# Tuning a nanobody against a bacterial glutaredoxin

The starting design was a 124-residue nanobody that laid its CDR3 loop across a glutaredoxin from Gammaproteobacteria. All structures and binding outcomes here are computed predictions, with nothing measured.

Target: MARKIKIYSTASCPRCDKSKQLLTKWGISYHEVRVDQSQKGLKEMMKRTNNARSVPQIFLGDDHIGGLDELTEAHMDGDLDGIS

Starting nanobody: EVQLVESGGGVVQPGGSLRLSCAASGFTISNAILYWYRQAAGIERELIASISNDGRTGYVDSVKGRFTISRDNSENTMYLQMNSLRAEDTGLYYCTAMKIVVDPNGNTFLFIYWGQGTLVTVSS

Here is the predicted structure of the unmutated complex.
């Protein structure tokens, strides 16, 4: 399978919402993990991010992109080219 | 100082009922997402019930129809009504709060608080 975007998010998160909106606009599918609804998801996010306590946290496969600003920069730099 | 204090645990016969309480101090629960976890001996803690700040609830299949999570924001307290208790429900029950804070730049931060636990023993 091609590498996929995973976004760790919560309810009431404006930057999570914007990140999902941009991914949809760009035609990039993503898998959302709601860490406010999943303890397993929260543990996964913290482990992968060296204990980050903020959302969104966005990954391309195993590569940690970061949050909304980093996602936007990655798109502008062509780092998301060929992902669908 | 933030504290979550569970109470209401005890020994009960199979088929019996208990009501757990989780009293919060040092913060207001009205904007927090609240959870009940349980931990049986030798097993990792498992989420069993959740309640959002707007009252939306969730349960794992093993407790659906038997347990009811609720909140009373005016008393800064969450509850777990446990009915039709089974031996497998024996364990330490923890309440948890996730406080979600959005800063002026829109960054969203998570603060997670845990209680000390209250023991429920369902004797068989």
């Amino acid at each position: 399978m091609a590498r996929k975007i995973k976004i760790y998010s919560t309810a009431s998160c404006p930057r999570c919402d914007k990140s999902k909106q941009l991914l949809t606009k760009w035609g990039i599918s993503y898998h959302e993990v709601r860490v406010d609804q999943s303890q397993k998801g929260l543990k996964e996010m913290m482990k992968r991010t060296n204990n980050a306590r903020s959302v969104p946290q966005i990954f391309l496969g195993d590569d940690h992109i970061g949050g909304l600003d980093e996602l936007t920069e990655a798109h502008m730099d062509g780092d998301l080219d060929g992902i669908s | 100082e933030v504290q979550l204090v569970e109470s209401g645990g005890g020994v009960v016969q199979p088929g019996g009922s208990l009501r757990l309480s989780c009293a919060a101090s040092g913060f207001t629960i009205s904007n927090a997402i609240l959870y009940w976890y349980r931990q049986a001996a030798g097993i990792e803690r498992e989420l069993i019930a959740s309640i959002s700040n707007d009252g939306r609830t969730g349960y794992v299949d093993s407790v659906k129809g038997r347990f009811t999570i609720s909140r009373d924001n005016s008393e800064n307290t969450m509850y777990l009504q446990m009915n039709s208790l089974r031996a497998e429900d024996t364990g330490l029950y923890y309440c948890t709060a996730m406080k979600i804070v959005v800063d002026p730049n829109g960054n969203t931060f998570l603060f997670i608080y845990w209680g000390q636990g209250t023991l429920v023993t369902v004797s068989s």

Numbering runs sequentially along each chain, with no antibody scheme. In CDR3, T108 and L110 formed backbone-to-backbone hydrogen bonds with target V55 and R53, respectively. The loop's tip met target P14 and R15, while I100 rested on target T10 and I112 on target L42. Binder I33, Y35 and M98 gathered around target D36, and framework Y37 and E44 reached target Q39 and K43. All changes below are in the nanobody.

## Design 1

Carrying N105G/N107D, the modelled complex appeared less stable than the starting one. G105 kept the backbone hydrogen bond to target R15, and D107 turned a hydrogen bond with that arginine into a salt bridge. Binder E44 lost its salt bridge to target K43. Glycine may have loosened the loop.

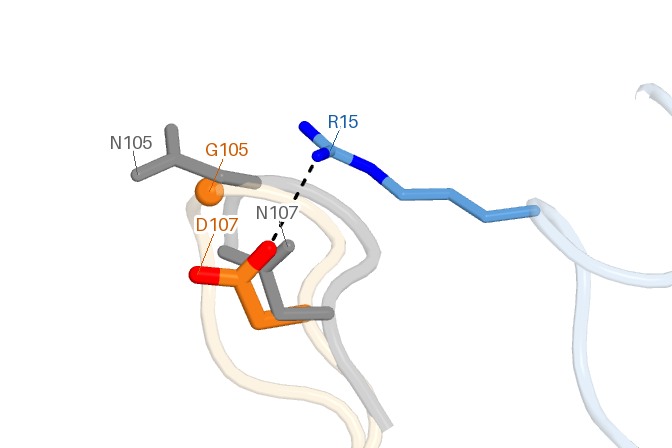
N107D and N105G beside target R15, with old side chains gray, new ones orange and target residues blue. Each close-up shows one of several predicted models, with close polar atoms joined by dashes; a bond that most other predictions lack is treated as absent in the text.

## Design 2

The predicted consequence of I33N/I112M was a loss in binding. M112 still lay against target L42, but polar N33 only grazed target D36, where isoleucine had packed, which plausibly contributed. The bridge to target K43 also disappeared.

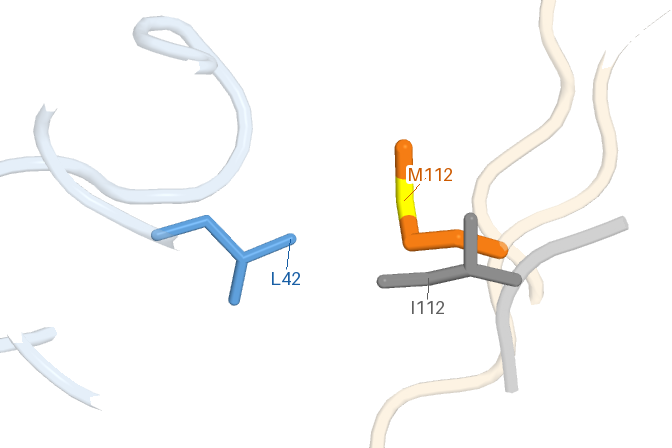
I112M beside target L42.

## Design 3

The V102M/T108Y variant was expected to lose a great deal of affinity. V102 had rested on target P14, and T108 on target C13 and V55. The variant could not be placed reliably, so it is only my inference that tyrosine was too bulky where the backbones pair.

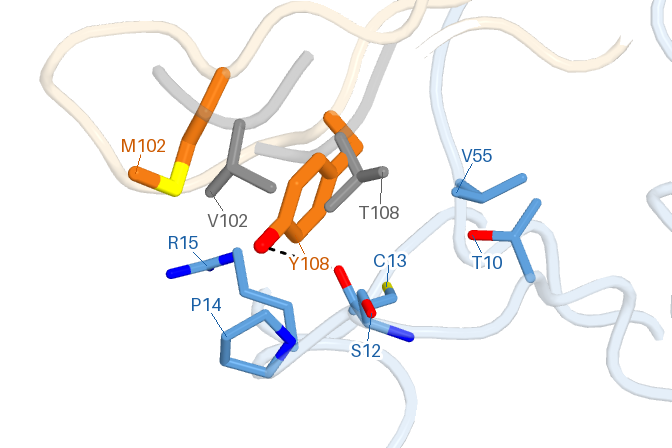
T108Y and V102M near target C13, P14 and V55.

## Design 4

As I read the prediction, I100F/I112T was a loss for binding. The isoleucines had packed against target T10 and L42; one became a bulky ring, the other smaller and more polar. No dependable arrangement emerged to show which mattered.

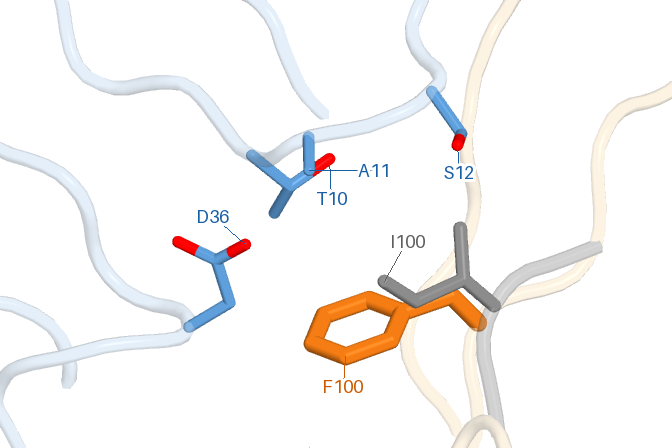
I100F near target T10, A11, S12 and D36.

## Design 5

A32D/I33Y/V101T/G106D: essentially no change in predicted binding. Y33 added a hydrogen bond to target D36, and D106 packed against target P14, which glycine had only brushed. Positions 32 and 101 still made no lasting contact, and the bridge to target K43 was lost. The starting sequence remained the best design so far.

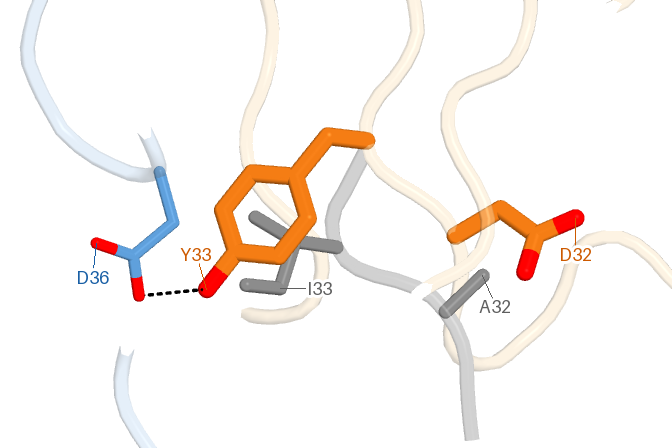
I33Y and A32D with target D36.

## Design 6

Y35H/F109Q underperformed the starting design in predicted binding. Histidine preserved the hydrogen bond to the backbone of target D36, but glutamine gave up the ring's packing on target S54. The loop tip seemed to shift: G106 gained a backbone hydrogen bond to target R15, while N107 lost its bond there and V102 left target P14. The bridge to target K43 went too.

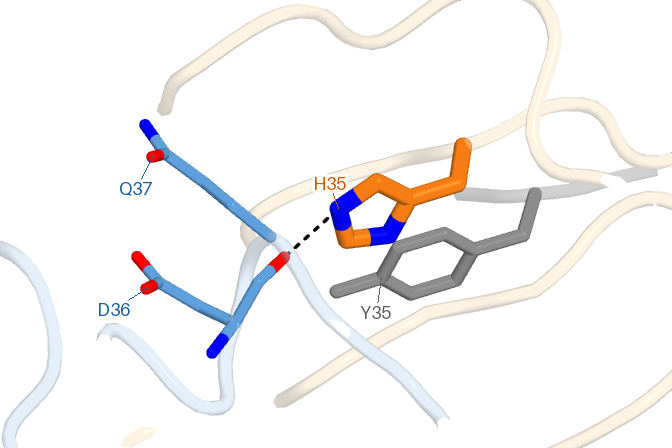
Y35H beside target D36 and Q37.

## Design 7

With G58N/G106D, the modelled complex appeared more stable, and both changes were carried forward. Position 58 in CDR2 made no steady contact before or after, while D106 again settled against target P14. Replacing glycines may have steadied the loops, though G106D had also been part of the tie in design 5. The bridge to target K43 vanished here as well, suggesting it was dispensable.

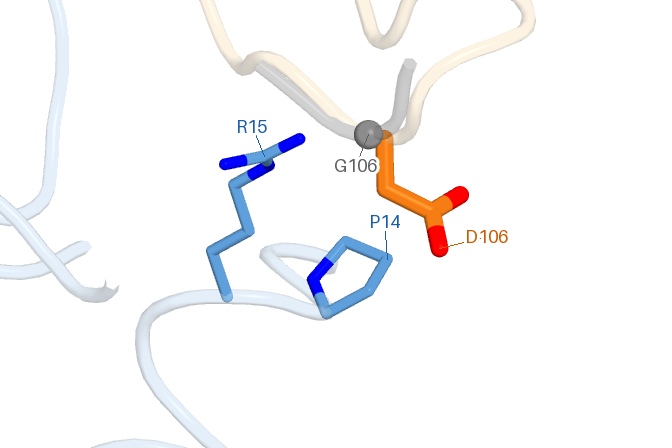
G106D beside target P14 and R15.

## Design 8

For N107D/I112L, the computed result was weaker binding than design 7. Leucine kept isoleucine's contact with target L42, and D107 again swapped a hydrogen bond for a salt bridge to target R15. Both designs with this aspartate fell behind, perhaps because the charge pair did not repay the cost of shedding water.

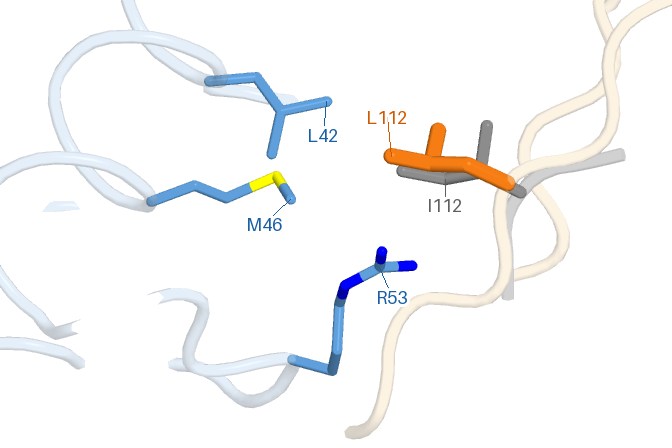
I112L among target L42, M46 and R53.

## Design 9

The I33H/R56N/T108I/F109D variant was predicted to lose much of its affinity, and its position on the target was uncertain. Binder R56 had only skimmed target Q37, but I33, T108 and F109 had packed on target D36, C13/V55 and S54. I suspect the adjacent CDR3 changes, which removed a hydroxyl and traded a ring for a charge.

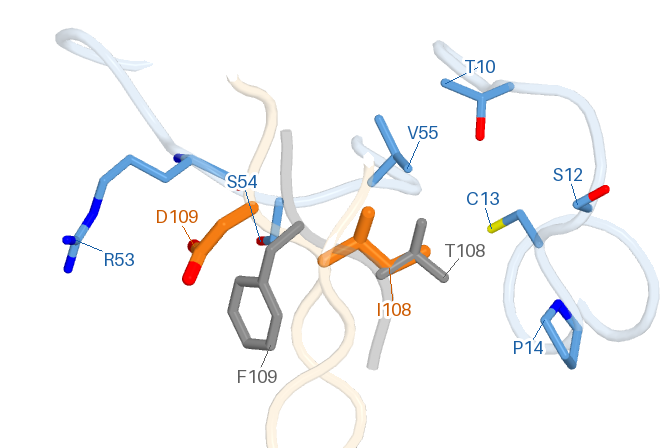
T108I and F109D near target C13, S54 and V55.

## Design 10

The way I see the prediction, D106N/N107V was a loss for binding. N106 still lay on target P14, but valine's side chain cannot hydrogen-bond and hardly reached target R15. Binder L110 also stopped packing against target R53. The missing polar group at 107 seems the likelier cause.

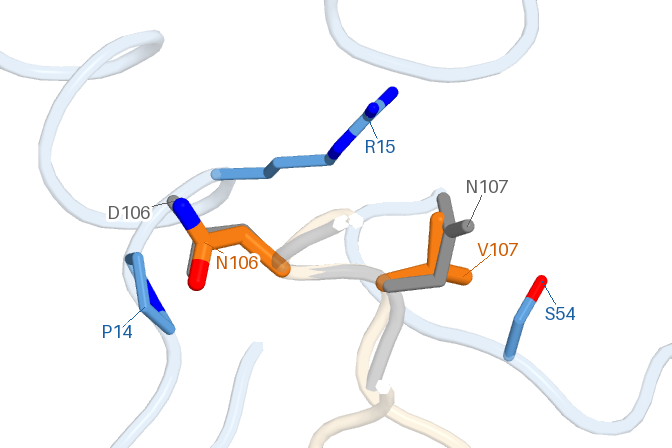
D106N and N107V with target P14, R15 and S54.

## Design 11

I33V/M98L/V102T/F109Y: a better predicted binder, which replaced design 7 as the best design so far. Threonine, close to valine in shape, kept the packing on target P14 and added a hydrogen bond to the backbone of target S12. Y109 kept a ring on target S54, L98 stayed on target L42, and I112 gained contact with target M46.

Meanwhile, target D36 lost its packing with binder 98, most of its contact with binder 33 and its hydrogen bond from binder Y35. The CDR3 gains may have outweighed this, but no single change can take the credit.

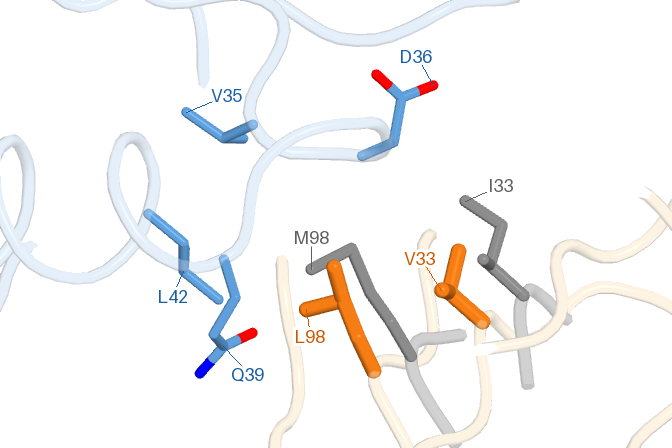
M98L and I33V near target D36, Q39 and L42.

## Design 12

L98Y/D106Y fell far short of design 11 in computed binding. Y98 still met target L42, and Y106 retained the contacts with target P14 and R15. Although I100 gained packing on target D36, L110 and I112 lost theirs on target R53 and M46. The added bulk may have displaced that stretch of CDR3.

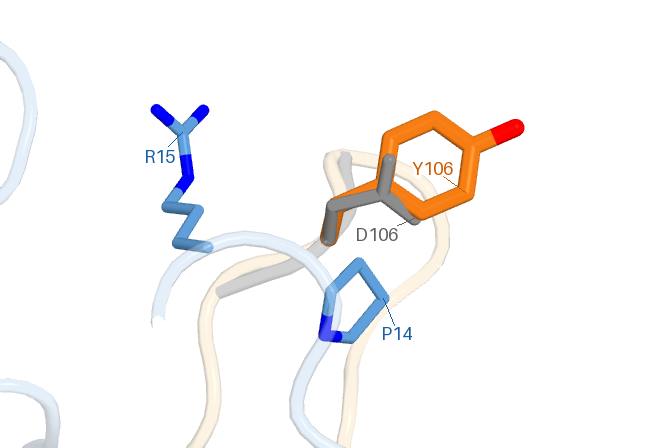
D106Y beside target P14 and R15.

## Design 13

Carrying S52T/K99D, the modelled complex appeared more stable than design 11, making this the best design so far. T52 just brushed target D36, where serine had made no steady contact, and position 99 had none in either form. The contacts don't explain this gain.

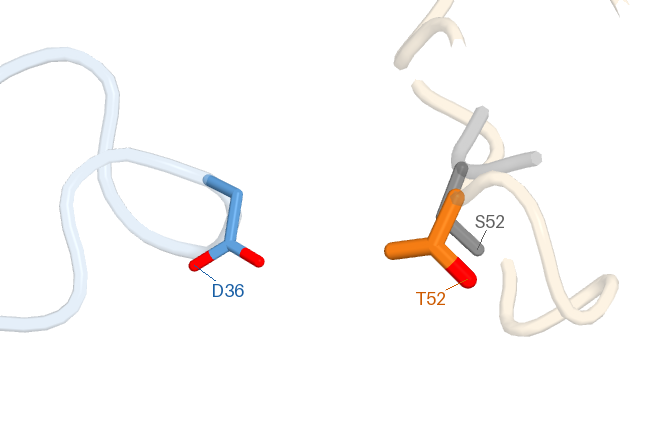
S52T beside target D36.

## Design 14

The predicted consequence of V33T/N105R/Y109R/I112P was a large loss in binding, with no trustworthy placement. The replaced residues had contacted target D36, R15, S54 and M46, respectively. The new arginines may have been repelled by target R15 and R53, and proline could have distorted CDR3.

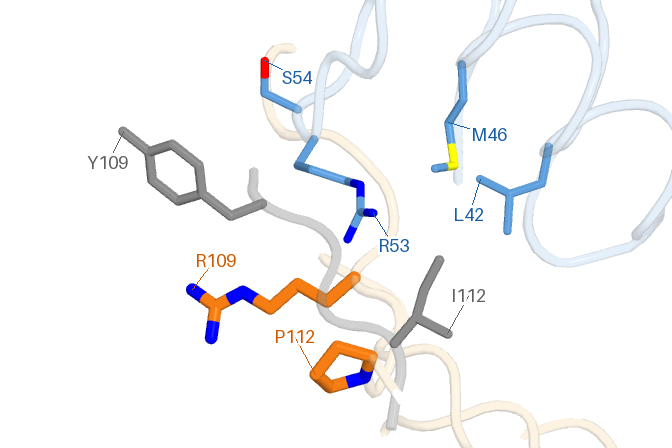
I112P and Y109R laid onto the earlier design's pose, near target L42, M46, R53 and S54.

## Design 15

The V33K/L110Y variant was expected to lose affinity sharply. K33 gave up valine's packing on target D36 without forming a salt bridge. Y110 kept the backbone pairing with target R53, spread onto target L42, M45 and M46, and hydrogen-bonded to the backbone of target A52. However, it left target V55, and D106 lost its backbone bond to target R15, so the ring may have unseated the loop.

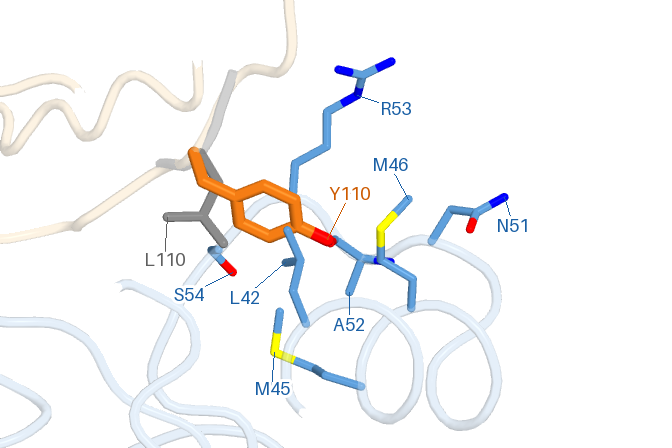
L110Y among target L42, M45, M46, A52 and R53.

## Design 16

I read Y109F/L110W as a predicted loss for binding. F109 still rested on target S54. W110 retained leucine's contacts with target R53 and V55 and added target V35, L42, M45 and S54. The contacts offer no clear cause, though both designs with a ring at 110 touched more and fared worse.

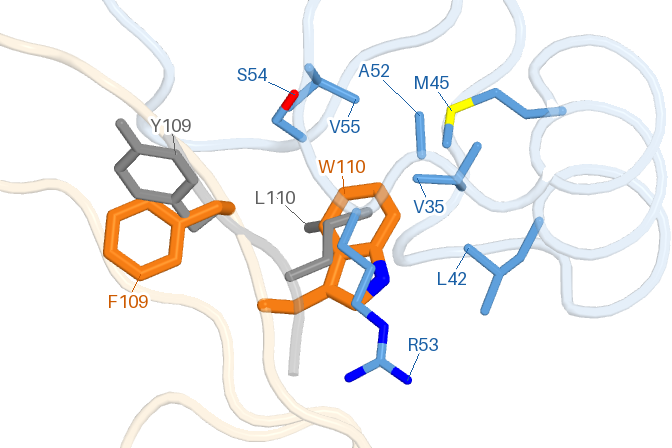
L110W and Y109F with target V35, L42, M45, R53, S54 and V55.

## Design 17

T108L/L110E: a far worse predicted binder, with no reliable bound arrangement. Both replaced residues had paired with the target's backbone and packed on target V55. Leucine may have crowded the site by target C13, while glutamate brought charge to a largely nonpolar patch.

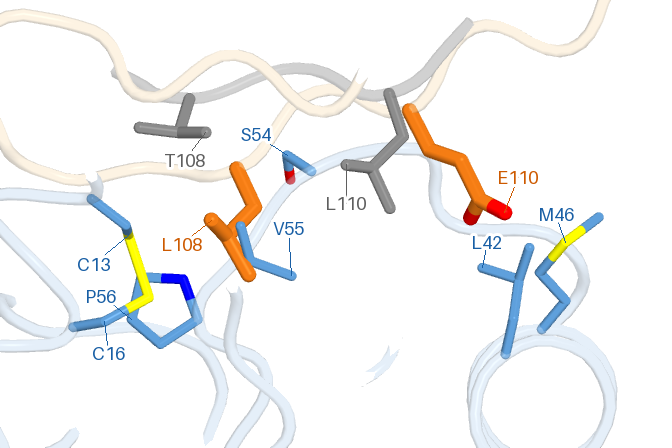
T108L and L110E laid onto the earlier design's pose, near target C13, L42, M46 and V55.

## Design 18

Y35L/T108L heavily underperformed design 13 in predicted binding and could not be placed with confidence. Y35 had been resting on target Q39, and T108 on target C13 and V55. Every design that enlarged 108 lost a dependable placement, suggesting a tight site, although each carried other changes.

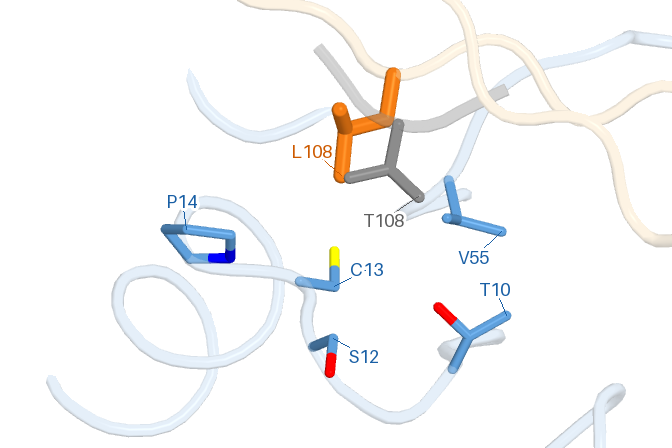
T108L near target C13, P14 and V55.

## Design 19

With N107Y/I112D, the modelled complex appeared far less stable than design 13. Y107 leaned on target R15 instead of hydrogen-bonding to it, and D106 lost its bond there too. D112 abandoned target M46 and only grazed target R53, as might be expected of a short, charged group offered a greasy surface.

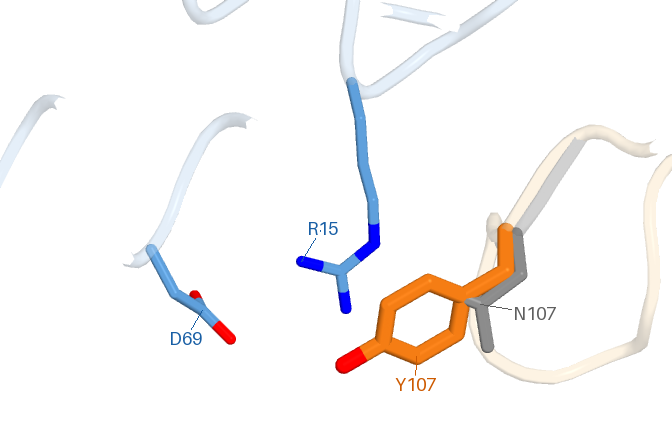
N107Y with target R15 and D69.

## The final design

Design 13 was the best overall, with a confidently modelled interface and far better predicted binding than the start. It combined G58N/G106D, I33V/M98L/V102T/F109Y and S52T/K99D.

Final nanobody: EVQLVESGGGVVQPGGSLRLSCAASGFTISNAVLYWYRQAAGIERELIASITNDGRTNYVDSVKGRFTISRDNSENTMYLQMNSLRAEDTGLYYCTALDIVTDPNDNTYLFIYWGQGTLVTVSS

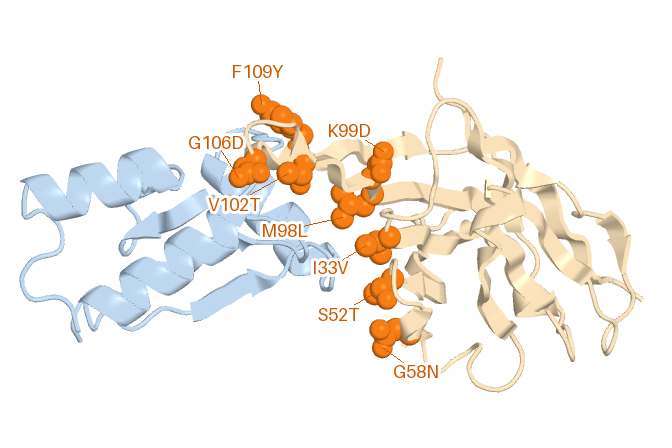
The final complex, with the target pale blue, the binder pale orange and side chains that differ from the start as orange spheres.

## What this target wants

The predictions favor a CDR3 that pairs its backbone with target V55 and R53, using a small threonine at 108 and leucine at 110, with an aromatic 109 over target S54. At the tip, they favor compact polar residues: T102 by target S12 and P14, and N105, D106 and N107 hydrogen-bonding to target R15. Aliphatic L98, I100 and I112 suit target L42, T10 and M46. Outside CDR3, V33 rests on target D36, while Y35, Y37 and L47 surround target Q39.

Because changes always came in groups, these preferences are inferences. The predictions argue against bulk at 108, rings or charge at 110, and replacing N107, I112 or the ring at 109. An extra salt bridge or a broader contact did not guarantee better predicted binding, and the gains came with modest changes that left the backbone pairing intact.